The nanobody covered a mixed surface on a bacterial DUF4258 domain-containing protein: a strand edge beside a helix, a loop rich in ring-shaped side chains, and an acidic turn. All structures and binding effects described here were computed rather than measured.

Target: MYTINDFRVLNNPENIILTQHSRRRFAERNISIDDICSTINSGEIIEQYSDDHPFPSCLIMGMSNDRIIHICASIDDEMIYLITAYIPNPEKWESDWKTRRN

Starting nanobody: QVQLQESGGGLVQAGESLRLSCAASGGTLSTRTAGWFRQAPGKEREFVASIQGSLGNTYAMDFVKGRFTISRDNSKNTLYLQMNSLKPEDTAVYYCAAIYYITIGGLKVMDWYWGQGTQVTVSS

Modelled complex:
Amino acid sequence: MYTINDFRVLNNPENIILTQHSRRRFAERNISIDDICSTINSGEIIEQYSDDHPFPSCLIMGMSNDRIIHICASIDDEMIYLITAYIPNPEKWESDWKTRRN
Amino acid sequence: QVQLQESGGGLVQAGESLRLSCAASGGTLSTRTAGWFRQAPGKEREFVASIQGSLGNTYAMDFVKGRFTISRDNSKNTLYLQMNSLKPEDTAVYYCAAIYYITIGGLKVMDWYWGQGTQVTVSS
């Protein structure tokens, strides 16, 4: 189980590894590495995915440039693996951006 | 560049055991997340089990928990999958894989090295 501080102590662009999926998100949605770092600094973990493979991941909610950003990420060997990042859909998330709508 | 070679597959009866090996060359497995995947005929490749980086935590899918055990021997640079209580449903090509990253445009992007696979066939 991750804490947000596990990510903050590693929070440097050189420690961030993308997946092909998250790399496409950067290109498609104008989400930069700086946005990711700001989101981790301001953010909190809102879900844990202990059954994710190849190893556990979590969902971080935070803010960059007045945008709410969700980051799905994990840690391995002192590197942050950025699985995906997106601006949360208000049809799927309550107004607190942390609670899934029923 | 890391190269992975699986061995230890074969034909066995249901209830028997096999141990798969995956020897690595051109790079080390000891600090790298690595794992086993399998692909049955007509199905997509699926995750079976992994061992996480230098921490060495292991993870396995529910359909193999209690039957399959992943391990590695760092002195031999080799990953293992001990498969017990085999079922016909375990019939598949088993692949060894290891995580690496490459730099594209100043960004680090993750991918997997794959072995060539070893056939496991479990008859009833």

Residues are numbered sequentially along each chain, without an antibody numbering scheme. At the start, CDR3 paired with the backbone of target L18, while CDR1, CDR2 and framework F47 met the target's H53–P56 loop and its I75–D77 stretch. Every substitution was in the binder, and each mutant was compared with the current lead, initially the starting design.

## Q52N, G53H and Y59L

These CDR2 substitutions were predicted to weaken binding greatly, and no reliable pose emerged. Binder Q52 had hydrogen-bonded to the backbone of target I75, and Y59 had rested on target F55 and P56. Shortening both while enlarging G53 may have spoiled the fit, but their effects could not be separated.

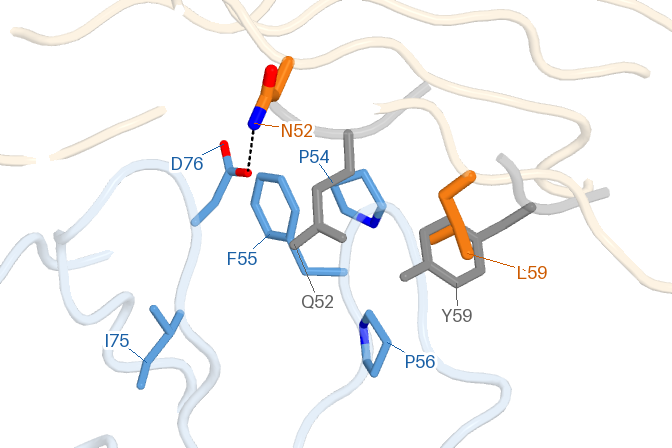
Y59L and Q52N near target F55, P56 and I75, with old side chains gray, new ones orange and target residues blue. Here and below, any dashes link polar atoms that lie close in one sampled model; the description keeps to bonds found in a majority of the models.

## S50H

The predicted effect of S50H was strongly negative. This CDR2 serine had lain against target P54 and hydrogen-bonded to its backbone. The mutant could not be placed with confidence, suggesting too little room for a ring.

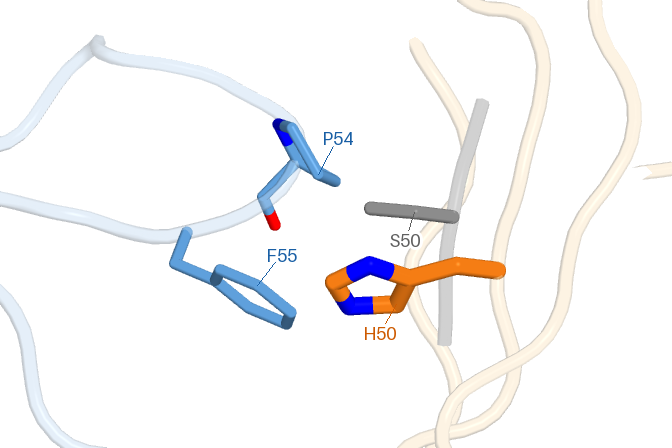
S50H beside target P54 and F55.

## S54R

S54R, in CDR2, was predicted to bind far worse. The serine had hydrogen-bonded to target D77, which the arginine only grazed despite its complementary charge. Contacts shifted around the target loop, and binder Q52 lost its bond to target I75.

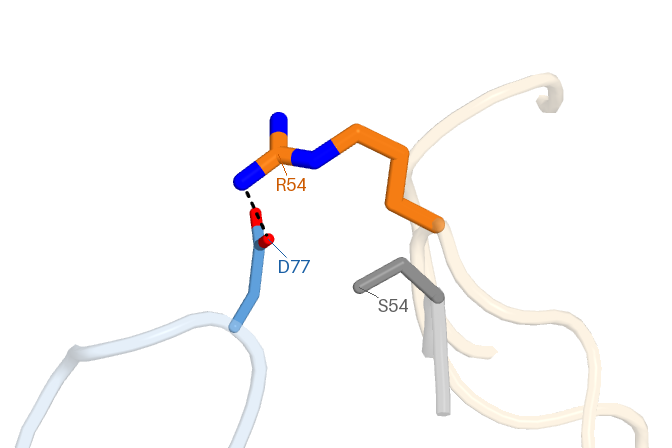
S54R beside target D77.

## G53R, I99V and K108P

The modelled interaction got much weaker with G53R, I99V and K108P, leaving no trustworthy pose. In CDR3, I99 had touched target Y81, and K108 had paired backbone to backbone with target L18. Proline lacks an amide hydrogen and could disrupt that pairing, although the other substitutions may also have hurt.

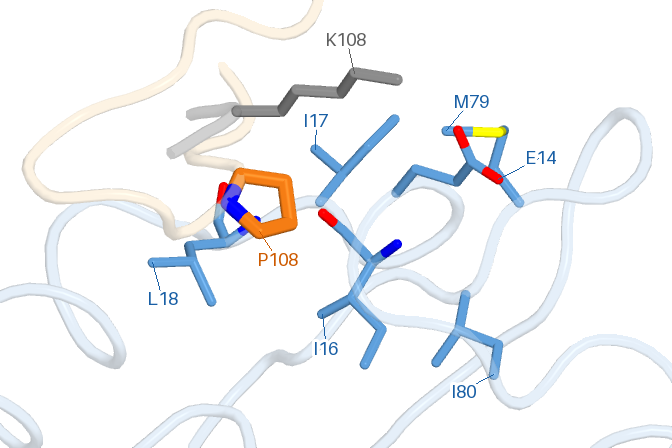
K108P, laid onto the earlier design's pose, near target E14, I17 and L18.

## I99R

I99R was predicted to bind worse. The arginine kept the contact with target Y81, reached target F55 and formed a salt bridge with target D76. These apparent gains did not explain the outcome.

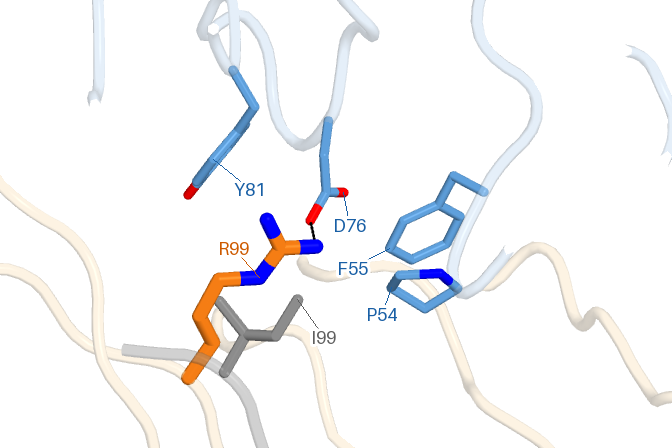
I99R among target F55, D76 and Y81.

## V109F

V109F was predicted to be severely damaging, and its placement was uncertain. The CDR3 valine had nestled against Q20 and R23 of the target helix, where a phenyl ring was probably too bulky.

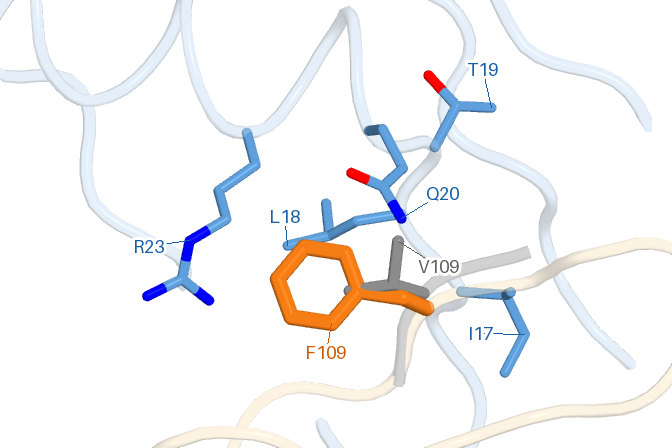
V109F beside target Q20 and R23.

## G53N

With G53N alone, the predicted effect was strongly negative, and no dependable complex formed. The glycine had only skimmed target D76 and D77. As histidine and arginine had also appeared here in much weaker mutants, the position may need glycine's small size or backbone freedom.

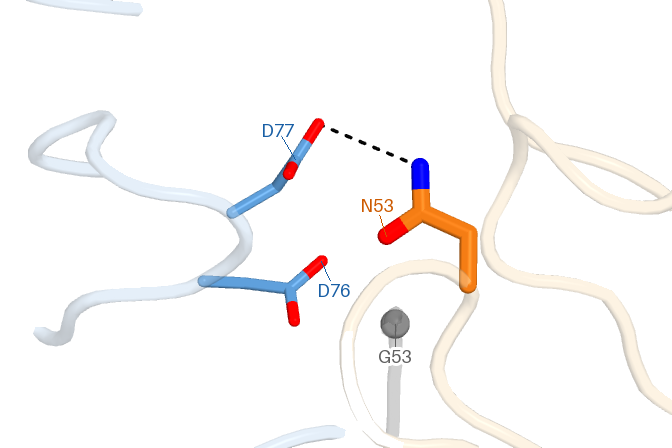
G53N near target D76 and D77.

## S54P

S54P was predicted to weaken binding sharply, with no convincing pose. Serine had bonded to target D77 through both backbone and side chain. Proline can donate neither hydrogen bond and may also have distorted CDR2.

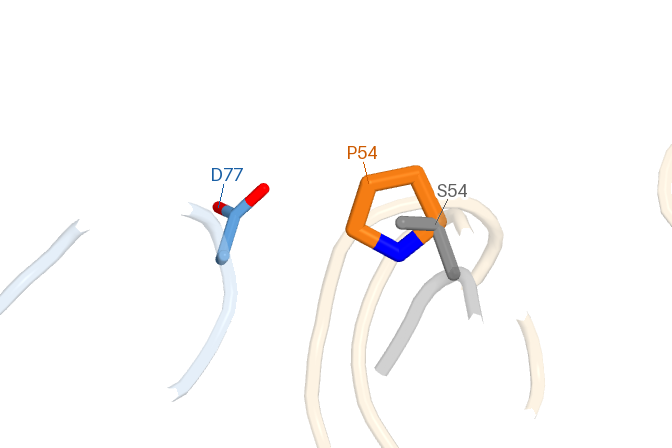
S54P beside target D77.

## Y59T, Y101V and V109K

This mutant was predicted to bind far worse and found no settled position. It removed the aromatic rings that had covered target F55 and P56 (binder Y59) and target I17 (binder Y101), and put a lysine near positively charged target R23. Any of these could have contributed.

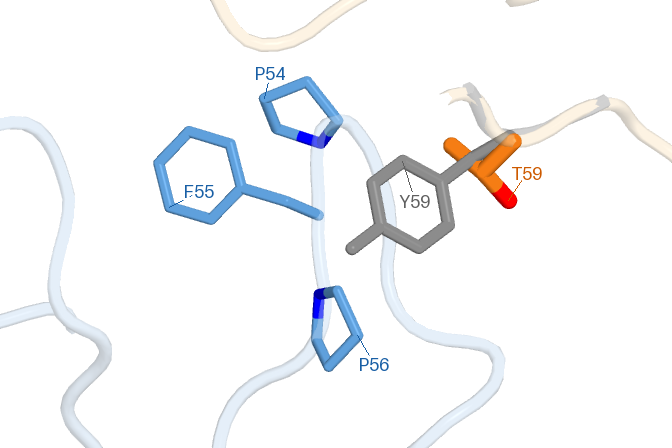
Y59T, laid onto the earlier design's pose, near target P54, F55 and P56.

## R32K, Y59F and M110L

Though conservative, these substitutions were together predicted to be highly damaging, and the pose was unresolved. Binder R32 had only brushed target D77, Y59 had covered the target loop, and M110 had paired with target L18 while touching Y81. Losing the tyrosine hydroxyl or adding a branch at 110 might have mattered, but neither was isolated.

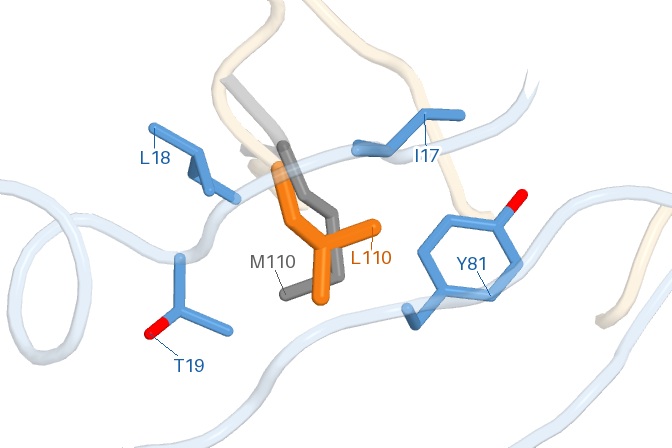
M110L near target L18, T19 and Y81.

## Y59M

The modelled interaction got weaker with Y59M. Methionine left target F55 and P56 and lay along target D51 to P54 instead, while binder I99 picked up F55. A flexible chain seemed a poor replacement for a broad ring.

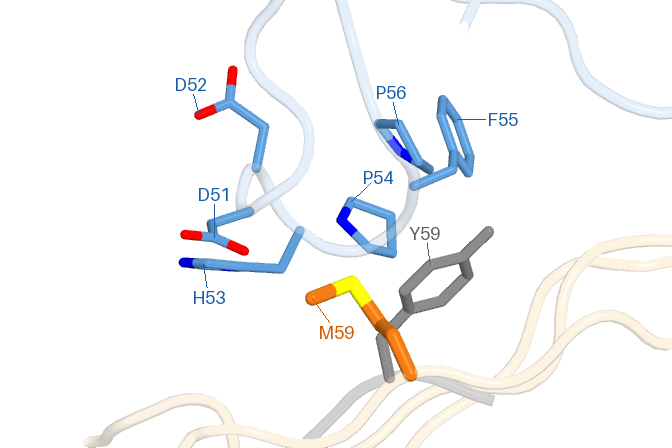
Y59M along the target loop from D51 to P56.

## T31S, S54E and L107R

The predicted effect of this trio was strongly negative, with no credible pose. Binder T31 had made little contact. S54E put an acid beside target D77, and L107R put a charge where leucine had met hydrophobic target L18. Both were plausible liabilities.

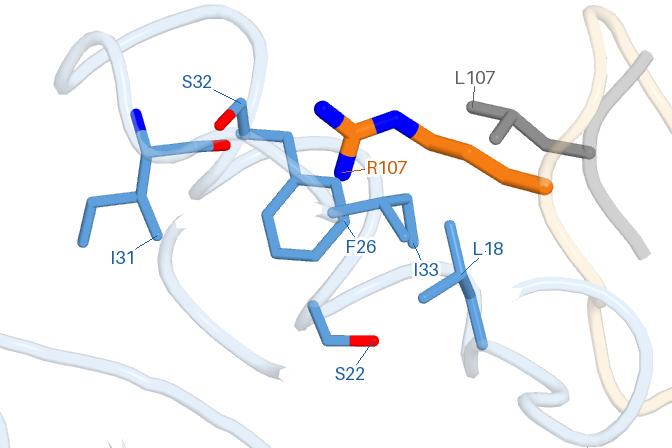
L107R, laid onto the earlier design's pose, near target L18, F26 and I33.

## S54R, I99R and M110E

This mutant was predicted to bind better and became the current lead. Binder R54 and R99 formed salt bridges with target D77 and D76, respectively. E110 kept the backbone pairing with target L18 and the contact with Y81, and added T19. Binder M61 reached target H53, and Q52 switched its hydrogen bond from target I75 to D76.

Each arginine had been predicted to be damaging alone, so the gain apparently depended on context. Glutamate may have offset their positive charge, but M110E was never tested by itself.

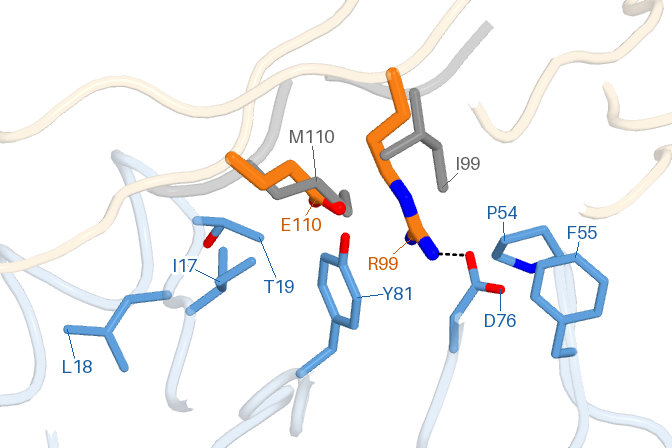
M110E and I99R near target L18, T19, D76 and Y81.

## I104R, K108V and E110L

These CDR3 substitutions were predicted to weaken binding greatly, and the complex could not be modelled reliably. Binder I104 had leaned on target R23, which could repel an arginine. Valine at 108 gave up lysine's long reach around target E14 and I17, and leucine removed the acid at 110. No single cause could be assigned.

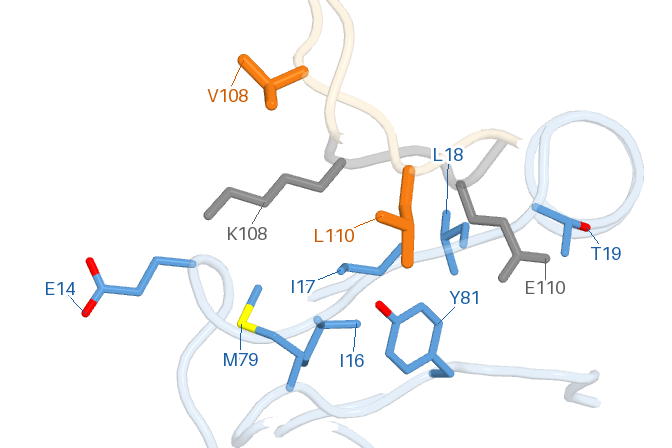
K108V and E110L, laid onto the earlier design's pose, near target E14, I17, L18 and Y81.

## Y59W

Y59W was predicted to be tolerated, with no clear change, and was not kept. In the current lead, tyrosine touched target H53 and bonded to the backbone of target D51. Tryptophan bonded to the backbone of target D52 and covered P54 to P56, while binder E110 lost target Y81. A larger aromatic evidently fitted without a net gain.

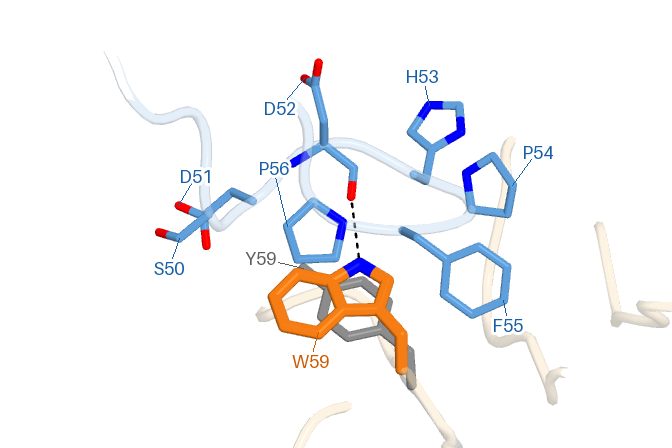
Y59W along the target loop from D51 to P56.

## S50E

The modelled interaction got far weaker with S50E, and the pose became unreliable. Glutamate could not ordinarily donate serine's hydrogen bond to the backbone of target P54. Like histidine, it was probably also too large.

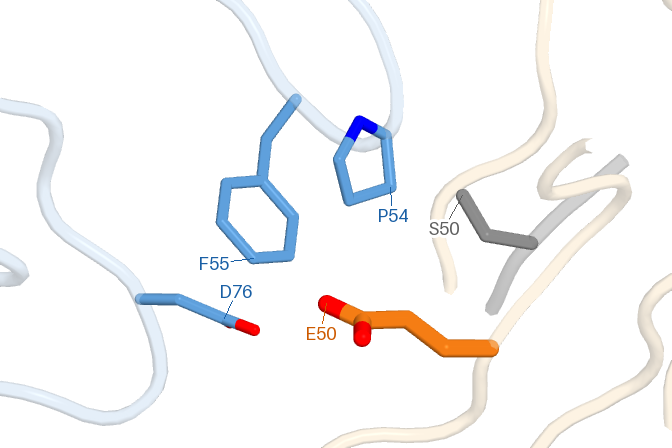
S50E near target P54, F55 and D76.

## I51L, I104L and V109I

The predicted effect of these substitutions was roughly neutral, so the current lead stayed. Binder position 51 remained marginal to target F55, L104 kept the contact with target R23, and I109 added target L18 to Q20 and R23. Modest aliphatic exchanges seemed to fit, at least together.

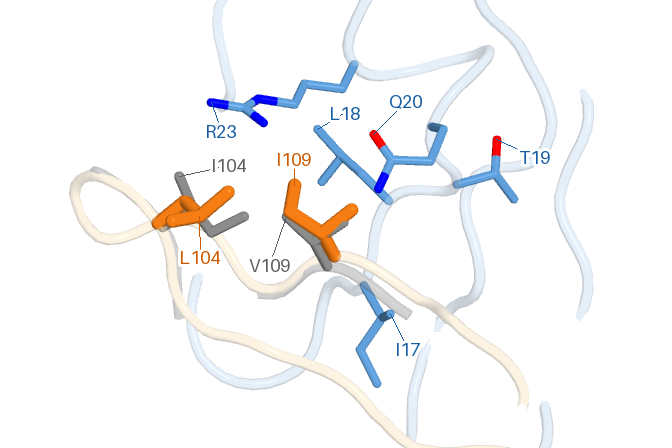
V109I and I104L near target L18, Q20 and R23.

## T33S

T33S, in CDR1, was predicted to be advantageous and was carried forward. Serine kept threonine's contact with target F55 and its hydrogen bond to target D76. Binder Q52 returned from target D76 to the backbone of I75, and R99 reached F55. Removing a methyl group may have let these neighbours settle.

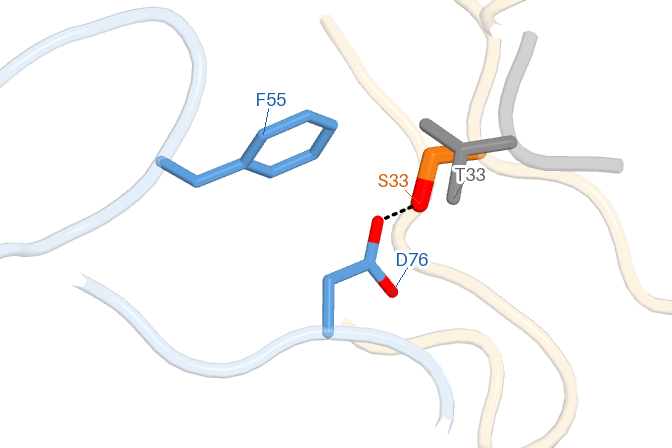
T33S beside target F55 and D76.

## What the target wanted

The best design carried T33S, S54R, I99R and M110E. It had a confidently modelled interface and was predicted to bind far better than the start.

Final nanobody: QVQLQESGGGLVQAGESLRLSCAASGGTLSTRSAGWFRQAPGKEREFVASIQGRLGNTYAMDFVKGRFTISRDNSKNTLYLQMNSLKPEDTAVYYCAARYYITIGGLKVEDWYWGQGTQVTVSS

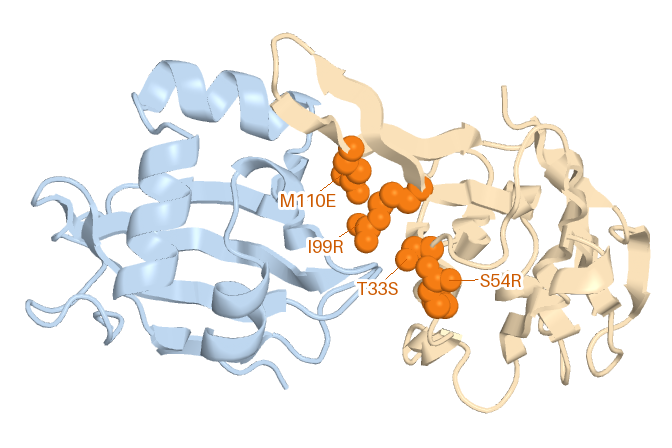
The final complex, with the target pale blue, the binder pale orange and side chains that differ from the start as orange spheres.

Along the target's strand and helix, the predictions favored keeping binder K108 and E110 paired with the backbone of target L18. Hydrophobic support came from binder Y101 on target I17, L107 on target L18 and I33, and modest aliphatic side chains at 104 and 109 against target R23.

At the target's H53–P56 loop, they favored tyrosine or tryptophan at binder 59 and a small serine at 50, with F47, M61 and W112 completing the cover. Around target I75 to D77, they favored serine at binder 33, with Q52 and G53 retained. Arginines at 54 and 99 were favored only together with E110. R99 kept its salt bridge to target D76, whereas R54 was not among the final model's main contacts.

The predictions argued against larger residues at binder 50 or 53, proline at 54, methionine at 59, phenylalanine at 109, and either arginine on its own. Proline at 108 and positive charges at 104, 107 or 109 also looked best avoided, though they were tested only in combinations.